Designing a minibinder against an AraC effector-binding domain

The target is an AraC effector-binding domain-containing protein.

Target sequence: MPRMSNVELLRQREQPILCIKVKTNLGELPSIIGRSFARMAAYLKELGEQMTDVPFVAFPDYENMDEDNMLIQIGFPVSKKLPEKEDIKPDVIPEGKIAFCMYRGSYAELMPVYEDMIKWIKENGFESAGISYEYYYNGIEYPESEYLTKIVIALK

Starting binder: MDDIFDALEDIIREFRKFIRKHHHHDHDDDDDDDDEEYEEELDELDELWRDFIKELKKSNPSPKTIFFVIIILPAFLVAMFIYYFNLAQNN

Backbone model:
């Protein structure tokens, strides 16, 4: 089985999420991402709720990021709209057209996957909305060669 | 620019090895230990990361290099979170 699946076109359904959306910089990424996921997990436990899928990070404007200015969205898929707490907010991943791909392997090889997906989108007559989502299916206890990642690029 | 890619990969791999060795012999007697260890590991990664970013900025990295760093670090952080989150669920 290849390490990268075919790129597939799909119309995704609206997906309720719990999320933190933040503007940040490269220097603060470990603190922002790591602590945000921990806070959201604690909040789900407080509410007696569970994720309905795996955690994700989204880049809502991935073409315009740089080391000092990046917008990221850190999220958990959930079954329903949940109440907000501080910067933890309910939101949705909207219904719409997407291109997606499954990738099995080290994170160091994610760049070629993105490049192939962007090429596929253009060659097939679609246009990226400039938004990507990365869904992460396993933890660091797995060998690097077995990390399973879903990459989604929203289409116009 | 290949040197920056190699440096980032080395940092992530060495930190992953460090985390795995520390949890080889975990005991489930105290659920709070997993939360404290997660926070301690984030603090250690934060220190290593700040040093890496200082060196990266000195190199005047290309936009492609920046994108590479942006997509690999969040992936590792989420994988780290999943690992610790699953330990807490098993307790």
């Amino acid at each position: 089985m290849p390490r990268m699946s075919n790129v597939e076109l799909l119309r995704q359904r609206e997906q309720p999420i719990l999320c933190i959306k933040v503007k940040t910089n490269l220097g603060e990424l470990p603190s922002i991402i790591g602590r945000s996921f921990a806070r959201m997990a604690a909040y789900l436990k407080e509410l007696g709720e569970q994720m309905t899928d795996v955690p994700f990070v989204a880049f809502p404007d991935y073409e315009n990021m740089d080391e000092d200015n990046m917008l990221i969205q850190i999220g958990f898929p959930v079954s329903k709209k949940l109440p907000e707490k501080e910067d933890i907010k309910p939101d949705v991943i909207p219904e719409g057209k997407i291109a997606f791909c499954m990738y099995r392997g080290s994170y160091a090889e994610l760049m070629p996957v993105y490049e192939d997906m962007i090429k596929w989108i253009k060659e097939n007559g679609f246009e990226s909305a400039g938004i990507s989502y990365e869904y992460y299916y396993n933890g660091i206890e797995y060998p690097e060669s077995e990390y399973l990642t879903k990459i989604v690029i929203a289409l116009k | 620019m290949d040197d920056i890619f190699d440096a980032l990969e080395d940092i992530i791999r060495e930190f992953r090895k460090f985390i795995r060795k520390h949890h080889h012999h975990d005991h489930d007697d105290d659920d709070d230990d997993d939360d404290e260890e997660y926070e301690e590991e984030l603090d250690e990664l934060d220190e290593l990361w700040r040093d890496f970013i200082k060196e990266l900025k000195k190199s005047n990295p290309s936009p492609k290099t920046i994108f590479f760093v942006i997509i690999i670090l969040p992936a590792f952080l989420v994988a780290m979170f999943i690992y610790y989150f699953n330990l807490a669920q098993n307790n």

All structures and binding effects here are predictions from modelled interfaces, not measurements.

The first candidate edits the binder's Leu42 to Tyr, Ile66 to Asp and Phe81 to Trp, and predicted affinity slips. Asp66 puts a negative charge beside the target's Glu67, a likely repulsion. Tyr42 adds contact with target Ser31, while Trp81 leaves target Ala41, Pro55 and Phe76 and hydrogen-bonds to the Pro30 backbone. The whole binder shifts, so the cause is hard to assign.

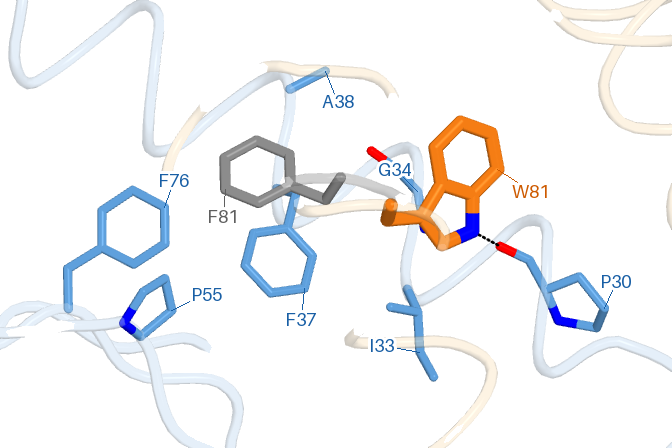
Phe81 to Trp near target Pro30, Ile33 and Phe37, with the old side chain gray, the new one orange and target residues blue. These views use one predicted model apiece and draw its polar contacts as dashes; some don't hold up in repeat predictions, and the text doesn't count them.

Swapped into the starting design, Arg13 to Gly, Ile66 to Leu and Ala75 to Ser impair predicted binding. Gly13 gives up a salt bridge to the target's Glu144, and Leu66 keeps only part of the old contact. Ser75 hydrogen-bonds to target Glu134 and Tyr136 but leaves Tyr107. New polar bonds need not mean a better interface overall.

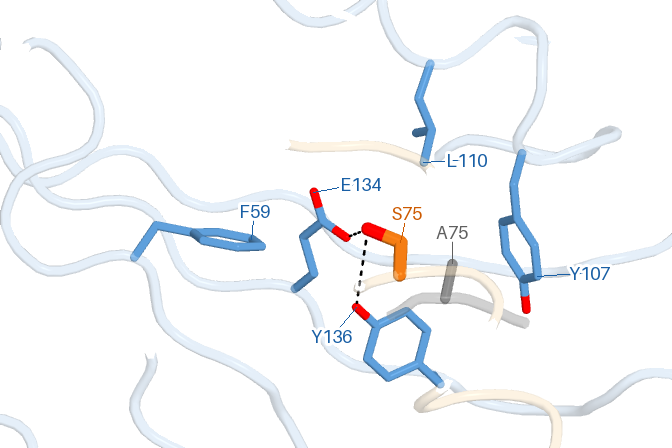
Ala75 to Ser, with target Tyr107, Glu134 and Tyr136.

With Ile70 to Val, Ala75 to Ser and Tyr83 to Phe, modelled binding is far weaker than at the start. The shorter Val70 loses the target's Phe59, Ser75 repeats its hydrogen bonds, and Phe83 moves from target Ile140 and Glu141 to the neighboring Tyr137, Asn138 and Gly139. Each edit looks conservative, yet together they cost a lot.

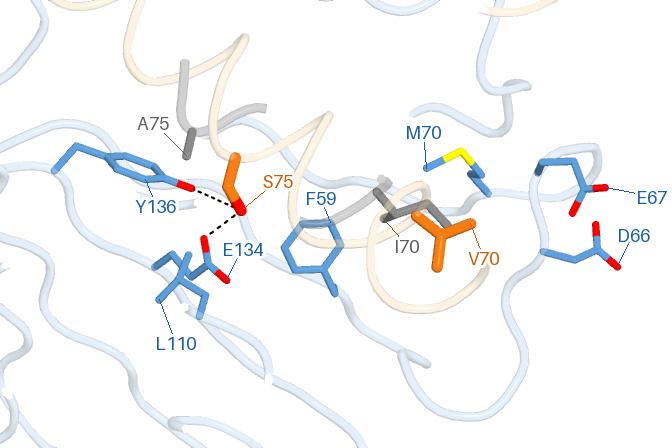
Ile70 to Val and Ala75 to Ser, with target Phe59, Met70, Glu134 and Tyr136.

Where Ala79 to Arg is made, predicted affinity climbs. Alanine, in the binder's third helix, touched the target's Tyr107 and Gly139 and made a backbone hydrogen bond with Ile140. Arginine keeps that bond, lies against target Tyr136 and Tyr147, and hydrogen-bonds to Thr149 and the backbones of Asn138 and Leu148. Its reach and branched polar tip seem to suit this loop and strand. This becomes the working design.

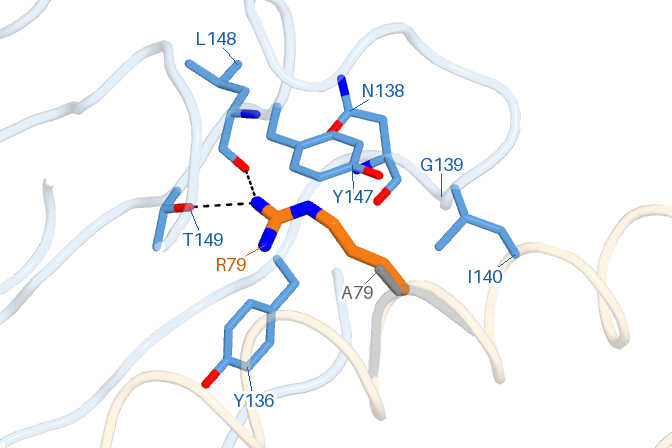
Ala79 to Arg, with target Asn138, Tyr147, Leu148 and Thr149.

Introducing Tyr38 to Arg, Glu39 to Tyr and Phe67 to Tyr lowers predicted binding. Both second-helix positions disengage, giving up contact with the target's Gly34 and Ala38 and a salt bridge to Arg35. Tyr67 hydrogen-bonds to the target's Glu63 backbone but loses Met65 and Tyr114, which may be a poor trade.

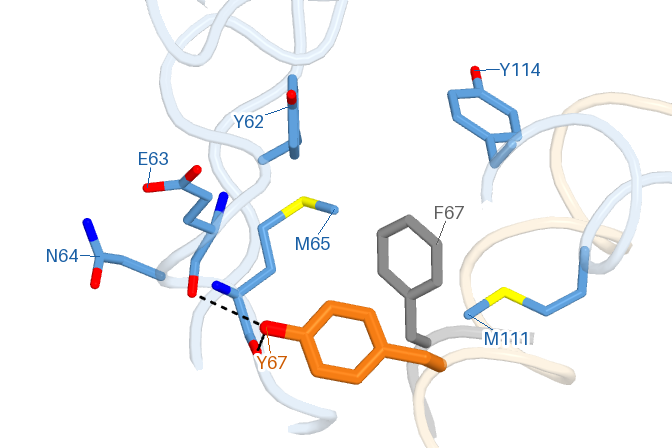
Phe67 to Tyr, with target Glu63, Met65, Met111 and Tyr114.

Binding for the candidate with Leu56 to Pro, Arg79 to Val and Ile82 to Gln is predicted to fall far below the working design's. Valine cannot make arginine's side-chain hydrogen bonds, and Gln82 bonds to the target's Tyr136 backbone but loses Asn138 and Gly139. Position 56 had little contact to lose, though proline may disrupt the second helix. The binder also shifts on the target.

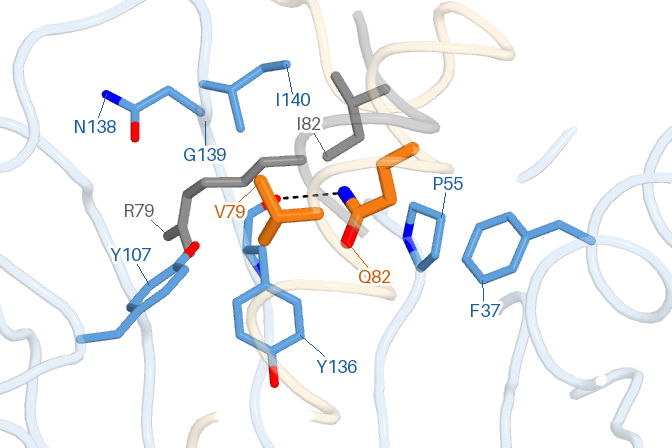
Arg79 to Val and Ile82 to Gln, with target Pro55, Tyr136 and Asn138.

With Lys64 to Tyr, predicted affinity drops sharply. Both side chains touch the target's Met111, but only lysine forms a salt bridge with Glu115, so the positive charge probably matters. The binder's distant Arg13 also loses its salt bridge, so the effect may not be purely local.

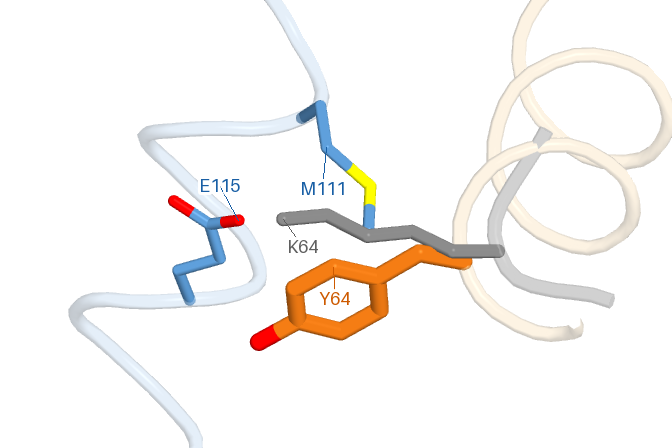
Lys64 to Tyr, with target Met111 and Glu115.

Swapped in together, Arg13 to Glu, Ala75 to Ile and Val78 to Leu severely impair modelled binding. Reversing the charge at 13 removes the salt bridge to the target's Glu144. Ile75 presses more closely on target Tyr107, Leu110 and Tyr136, and Leu78 adds Phe56, while the binder's Arg16 loses backbone bonds to target Ile140 and Tyr142. The extra bulk may crowd the interface, but the charge change clouds that reading.

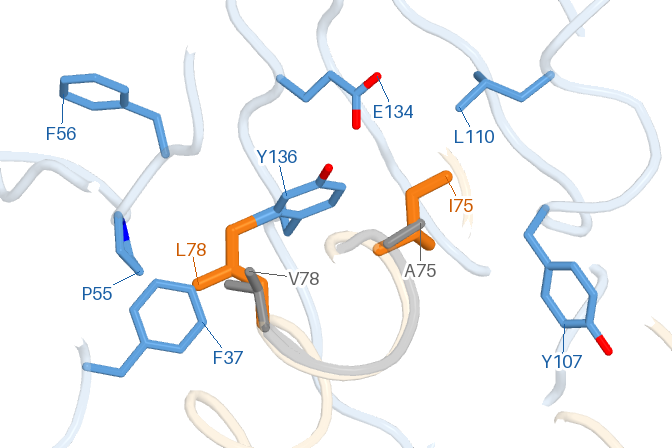
Val78 to Leu and Ala75 to Ile, with target Phe56, Tyr107, Leu110 and Tyr136.

Predicted binding for Arg79 to Gln is weaker than for the working design. Glutamine hydrogen-bonds to the target's Tyr107 and Asn138, but the bonds to Ile140, Leu148 and Thr149 are gone. Polarity alone seems insufficient without arginine's reach.

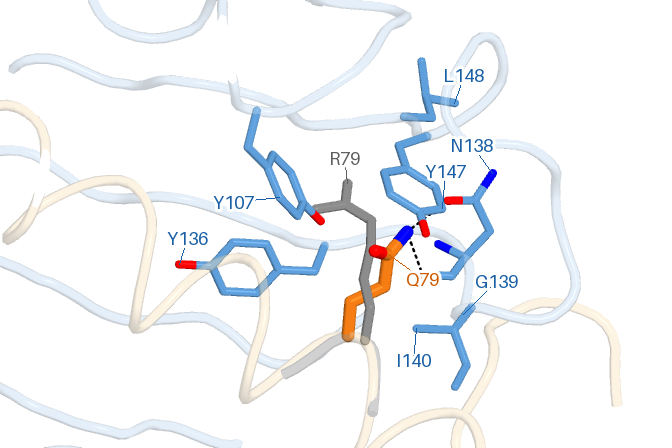
Arg79 to Gln, with target Tyr107, Asn138 and Leu148.

When the edit is Phe67 to Asn, computed affinity falls steeply. The ring rested against the target's Met65, Met111 and Tyr114, whereas asparagine only grazes the methionines. A small polar side chain probably leaves this greasy patch poorly covered.

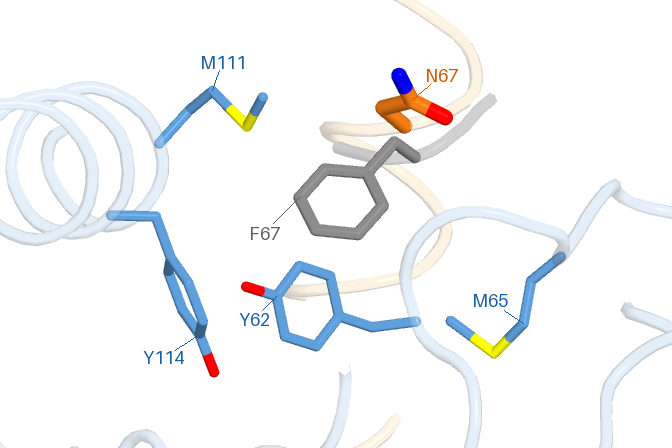
Phe67 to Asn, with target Met65, Met111 and Tyr114.

Placed in the second helix, Asp46 to Gln boosts predicted binding. Aspartate made only glancing contact. Glutamine hydrogen-bonds to the backbones of the target's Gly27 and Ser31 and settles against Glu28 and Pro30. It is longer, can donate hydrogen bonds and brings no negative charge near Glu28, all plausible advantages. Gln46 joins Arg79 in the working design.

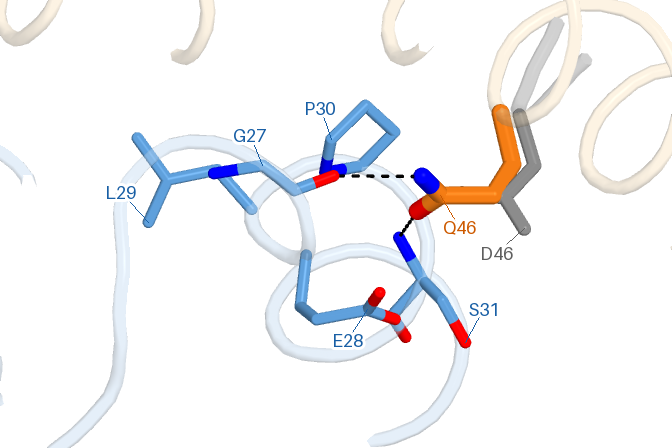
Asp46 to Gln, with target Gly27, Glu28, Pro30 and Ser31.

Modelled binding for Tyr83 to Leu is lower than for the updated working design. Leucine still touches the target's Ile140 and Glu141, so the local contacts do not explain the drop. Elsewhere, the binder's Arg16 replaces Arg13 as partner to target Glu144.

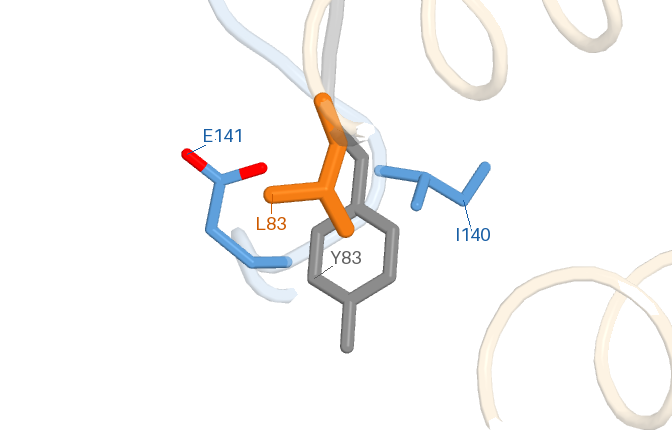
Tyr83 to Leu, with target Ile140 and Glu141.

Where Trp49 to His, Ile70 to Val and Asn90 to Ser are made, predicted affinity slips. His49 keeps the hydrogen bond to the target's Leu26 backbone but no longer nestles against that residue. Val70 gains target Leu26 and again loses Phe59, while position 90 has no lasting contact either way. The smaller side chains at 49 and 70 may cover less nonpolar surface.

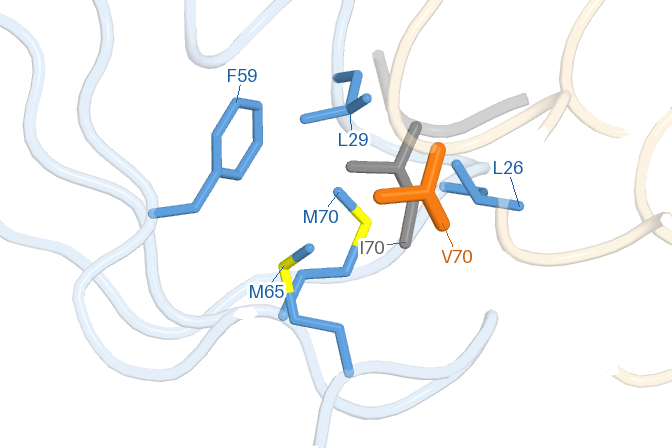
Ile70 to Val, with target Leu26, Phe59, Met65 and Met70.

Combining Arg20 to Leu, Arg79 to Lys and Phe85 to Leu weakens predicted binding. Lysine preserves much of arginine's network but misses the target's Thr149. Leu20 gives up a hydrogen bond to the target's Ile140 backbone, and Leu85 comes away from target Ala38 and Ala41. Any of these losses could contribute.

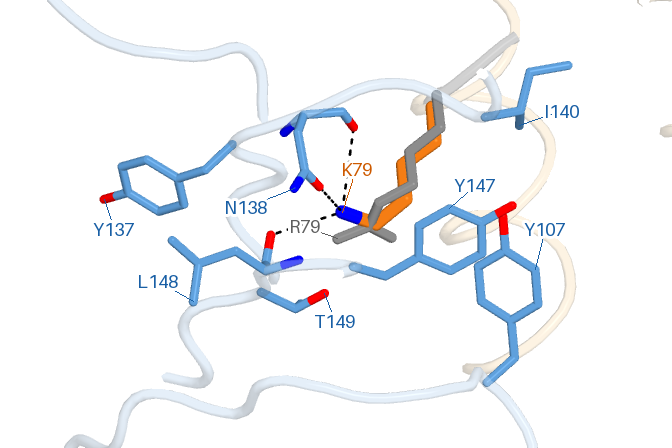
Arg79 to Lys, with target Asn138, Leu148 and Thr149.

With Phe67 to Tyr, Ile70 to Leu and Leu77 to Phe, computed binding is far below the working design's. Tyr67 abandons the target's Met65, Met111 and Tyr114 for Tyr62, Leu70 loses Phe59, and Phe77 trades Gly34 for Leu29. The binder shifts, perhaps to accommodate the bulkier side chains.

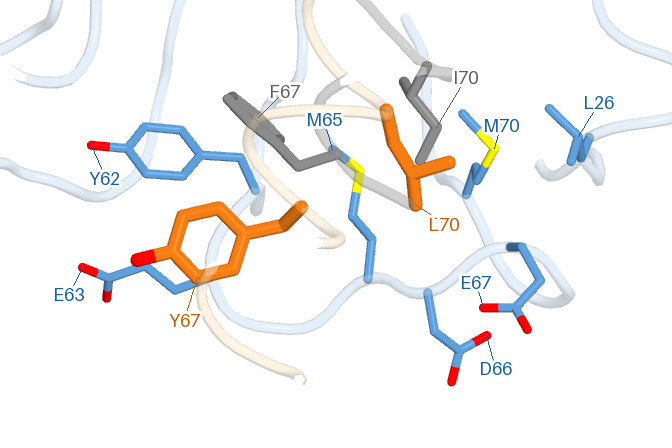
Ile70 to Leu and Phe67 to Tyr, with target Tyr62, Met65 and Met70.

When Ile12 to Leu, Arg20 to Leu and Leu77 to Val are made, predicted affinity rises. Leu12 still touches the target's Tyr107, Leu20 keeps Glu141 but loses the bond to Ile140, and Val77 keeps Pro30 and Ile33 but releases Gly34. The binder's Leu42 and Ala75 gain contact with target Ser31 and Tyr136, respectively. The fit may be snugger, but no single edit can be credited. All three enter the working design.

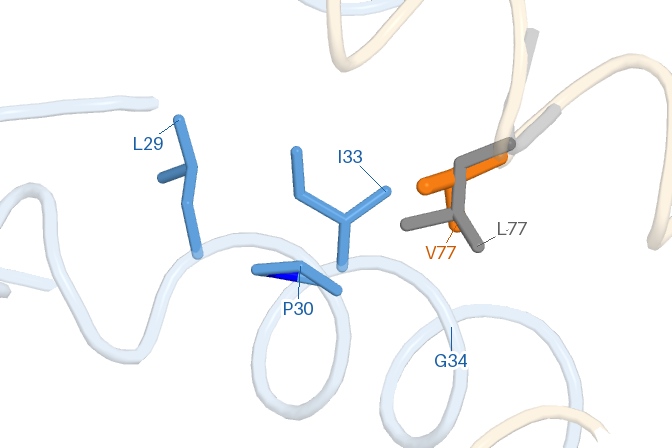
Leu77 to Val, with target Pro30, Ile33 and Gly34.

Swapped in alone, Ile70 to Leu leaves predicted binding about the same. Leucine meets the target's Phe59, Met65 and Met70 just as isoleucine does, suggesting that it was not the main problem when combined with Tyr67 and Phe77. The working design keeps Ile70.

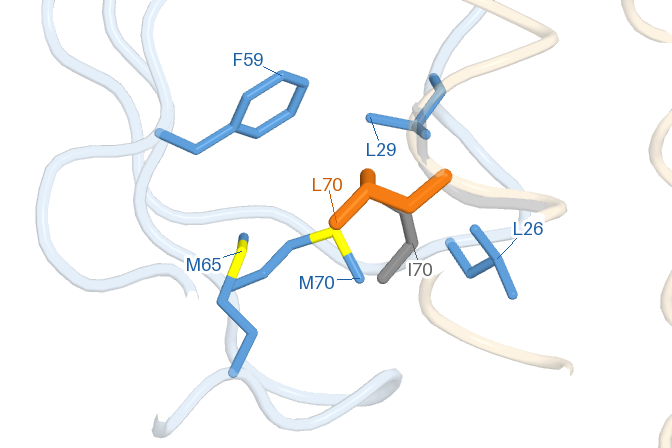
Ile70 to Leu, with target Phe59, Met65 and Met70.

The best design overall carries Ile12 to Leu, Arg20 to Leu, Asp46 to Gln, Leu77 to Val and Ala79 to Arg. It is predicted to bind far better than the start, with a confidently modelled interface.

Final binder: MDDIFDALEDILREFRKFILKHHHHDHDDDDDDDDEEYEEELDELQELWRDFIKELKKSNPSPKTIFFVIIILPAFVVRMFIYYFNLAQNN

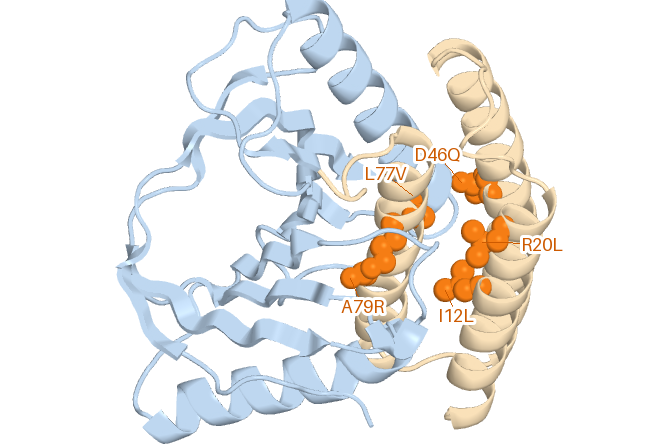
The final complex, with the target pale blue, the binder pale orange and side chains that differ from the start as orange spheres.

The predictions favor a largely nonpolar third helix at the heart of the binder's interface. That means Phe67 by the target's Met65 and Tyr114, isoleucine or leucine at 70 to reach target Phe59, and tyrosine at 83. The best design also keeps compact side chains at 75, 77 and 78, Ile82, and aromatic rings at 38, 49, 81 and 85, though these were changed only alongside other edits.

Around that core, the predictions favor long hydrogen-bond donors: Arg79 reaching the target's Asn138, Leu148 and Thr149, and Gln46 reaching its Gly27 and Ser31. Complementary charges matter too, most clearly the binder's Lys64 against target Glu115, and possibly Arg13 against target Glu144 and Glu39 against target Arg35. They argue against shortening the side chain at 79, making 67 small and polar or removing the charge at 64, and more tentatively against proline in the second helix or an acidic residue facing a target glutamate.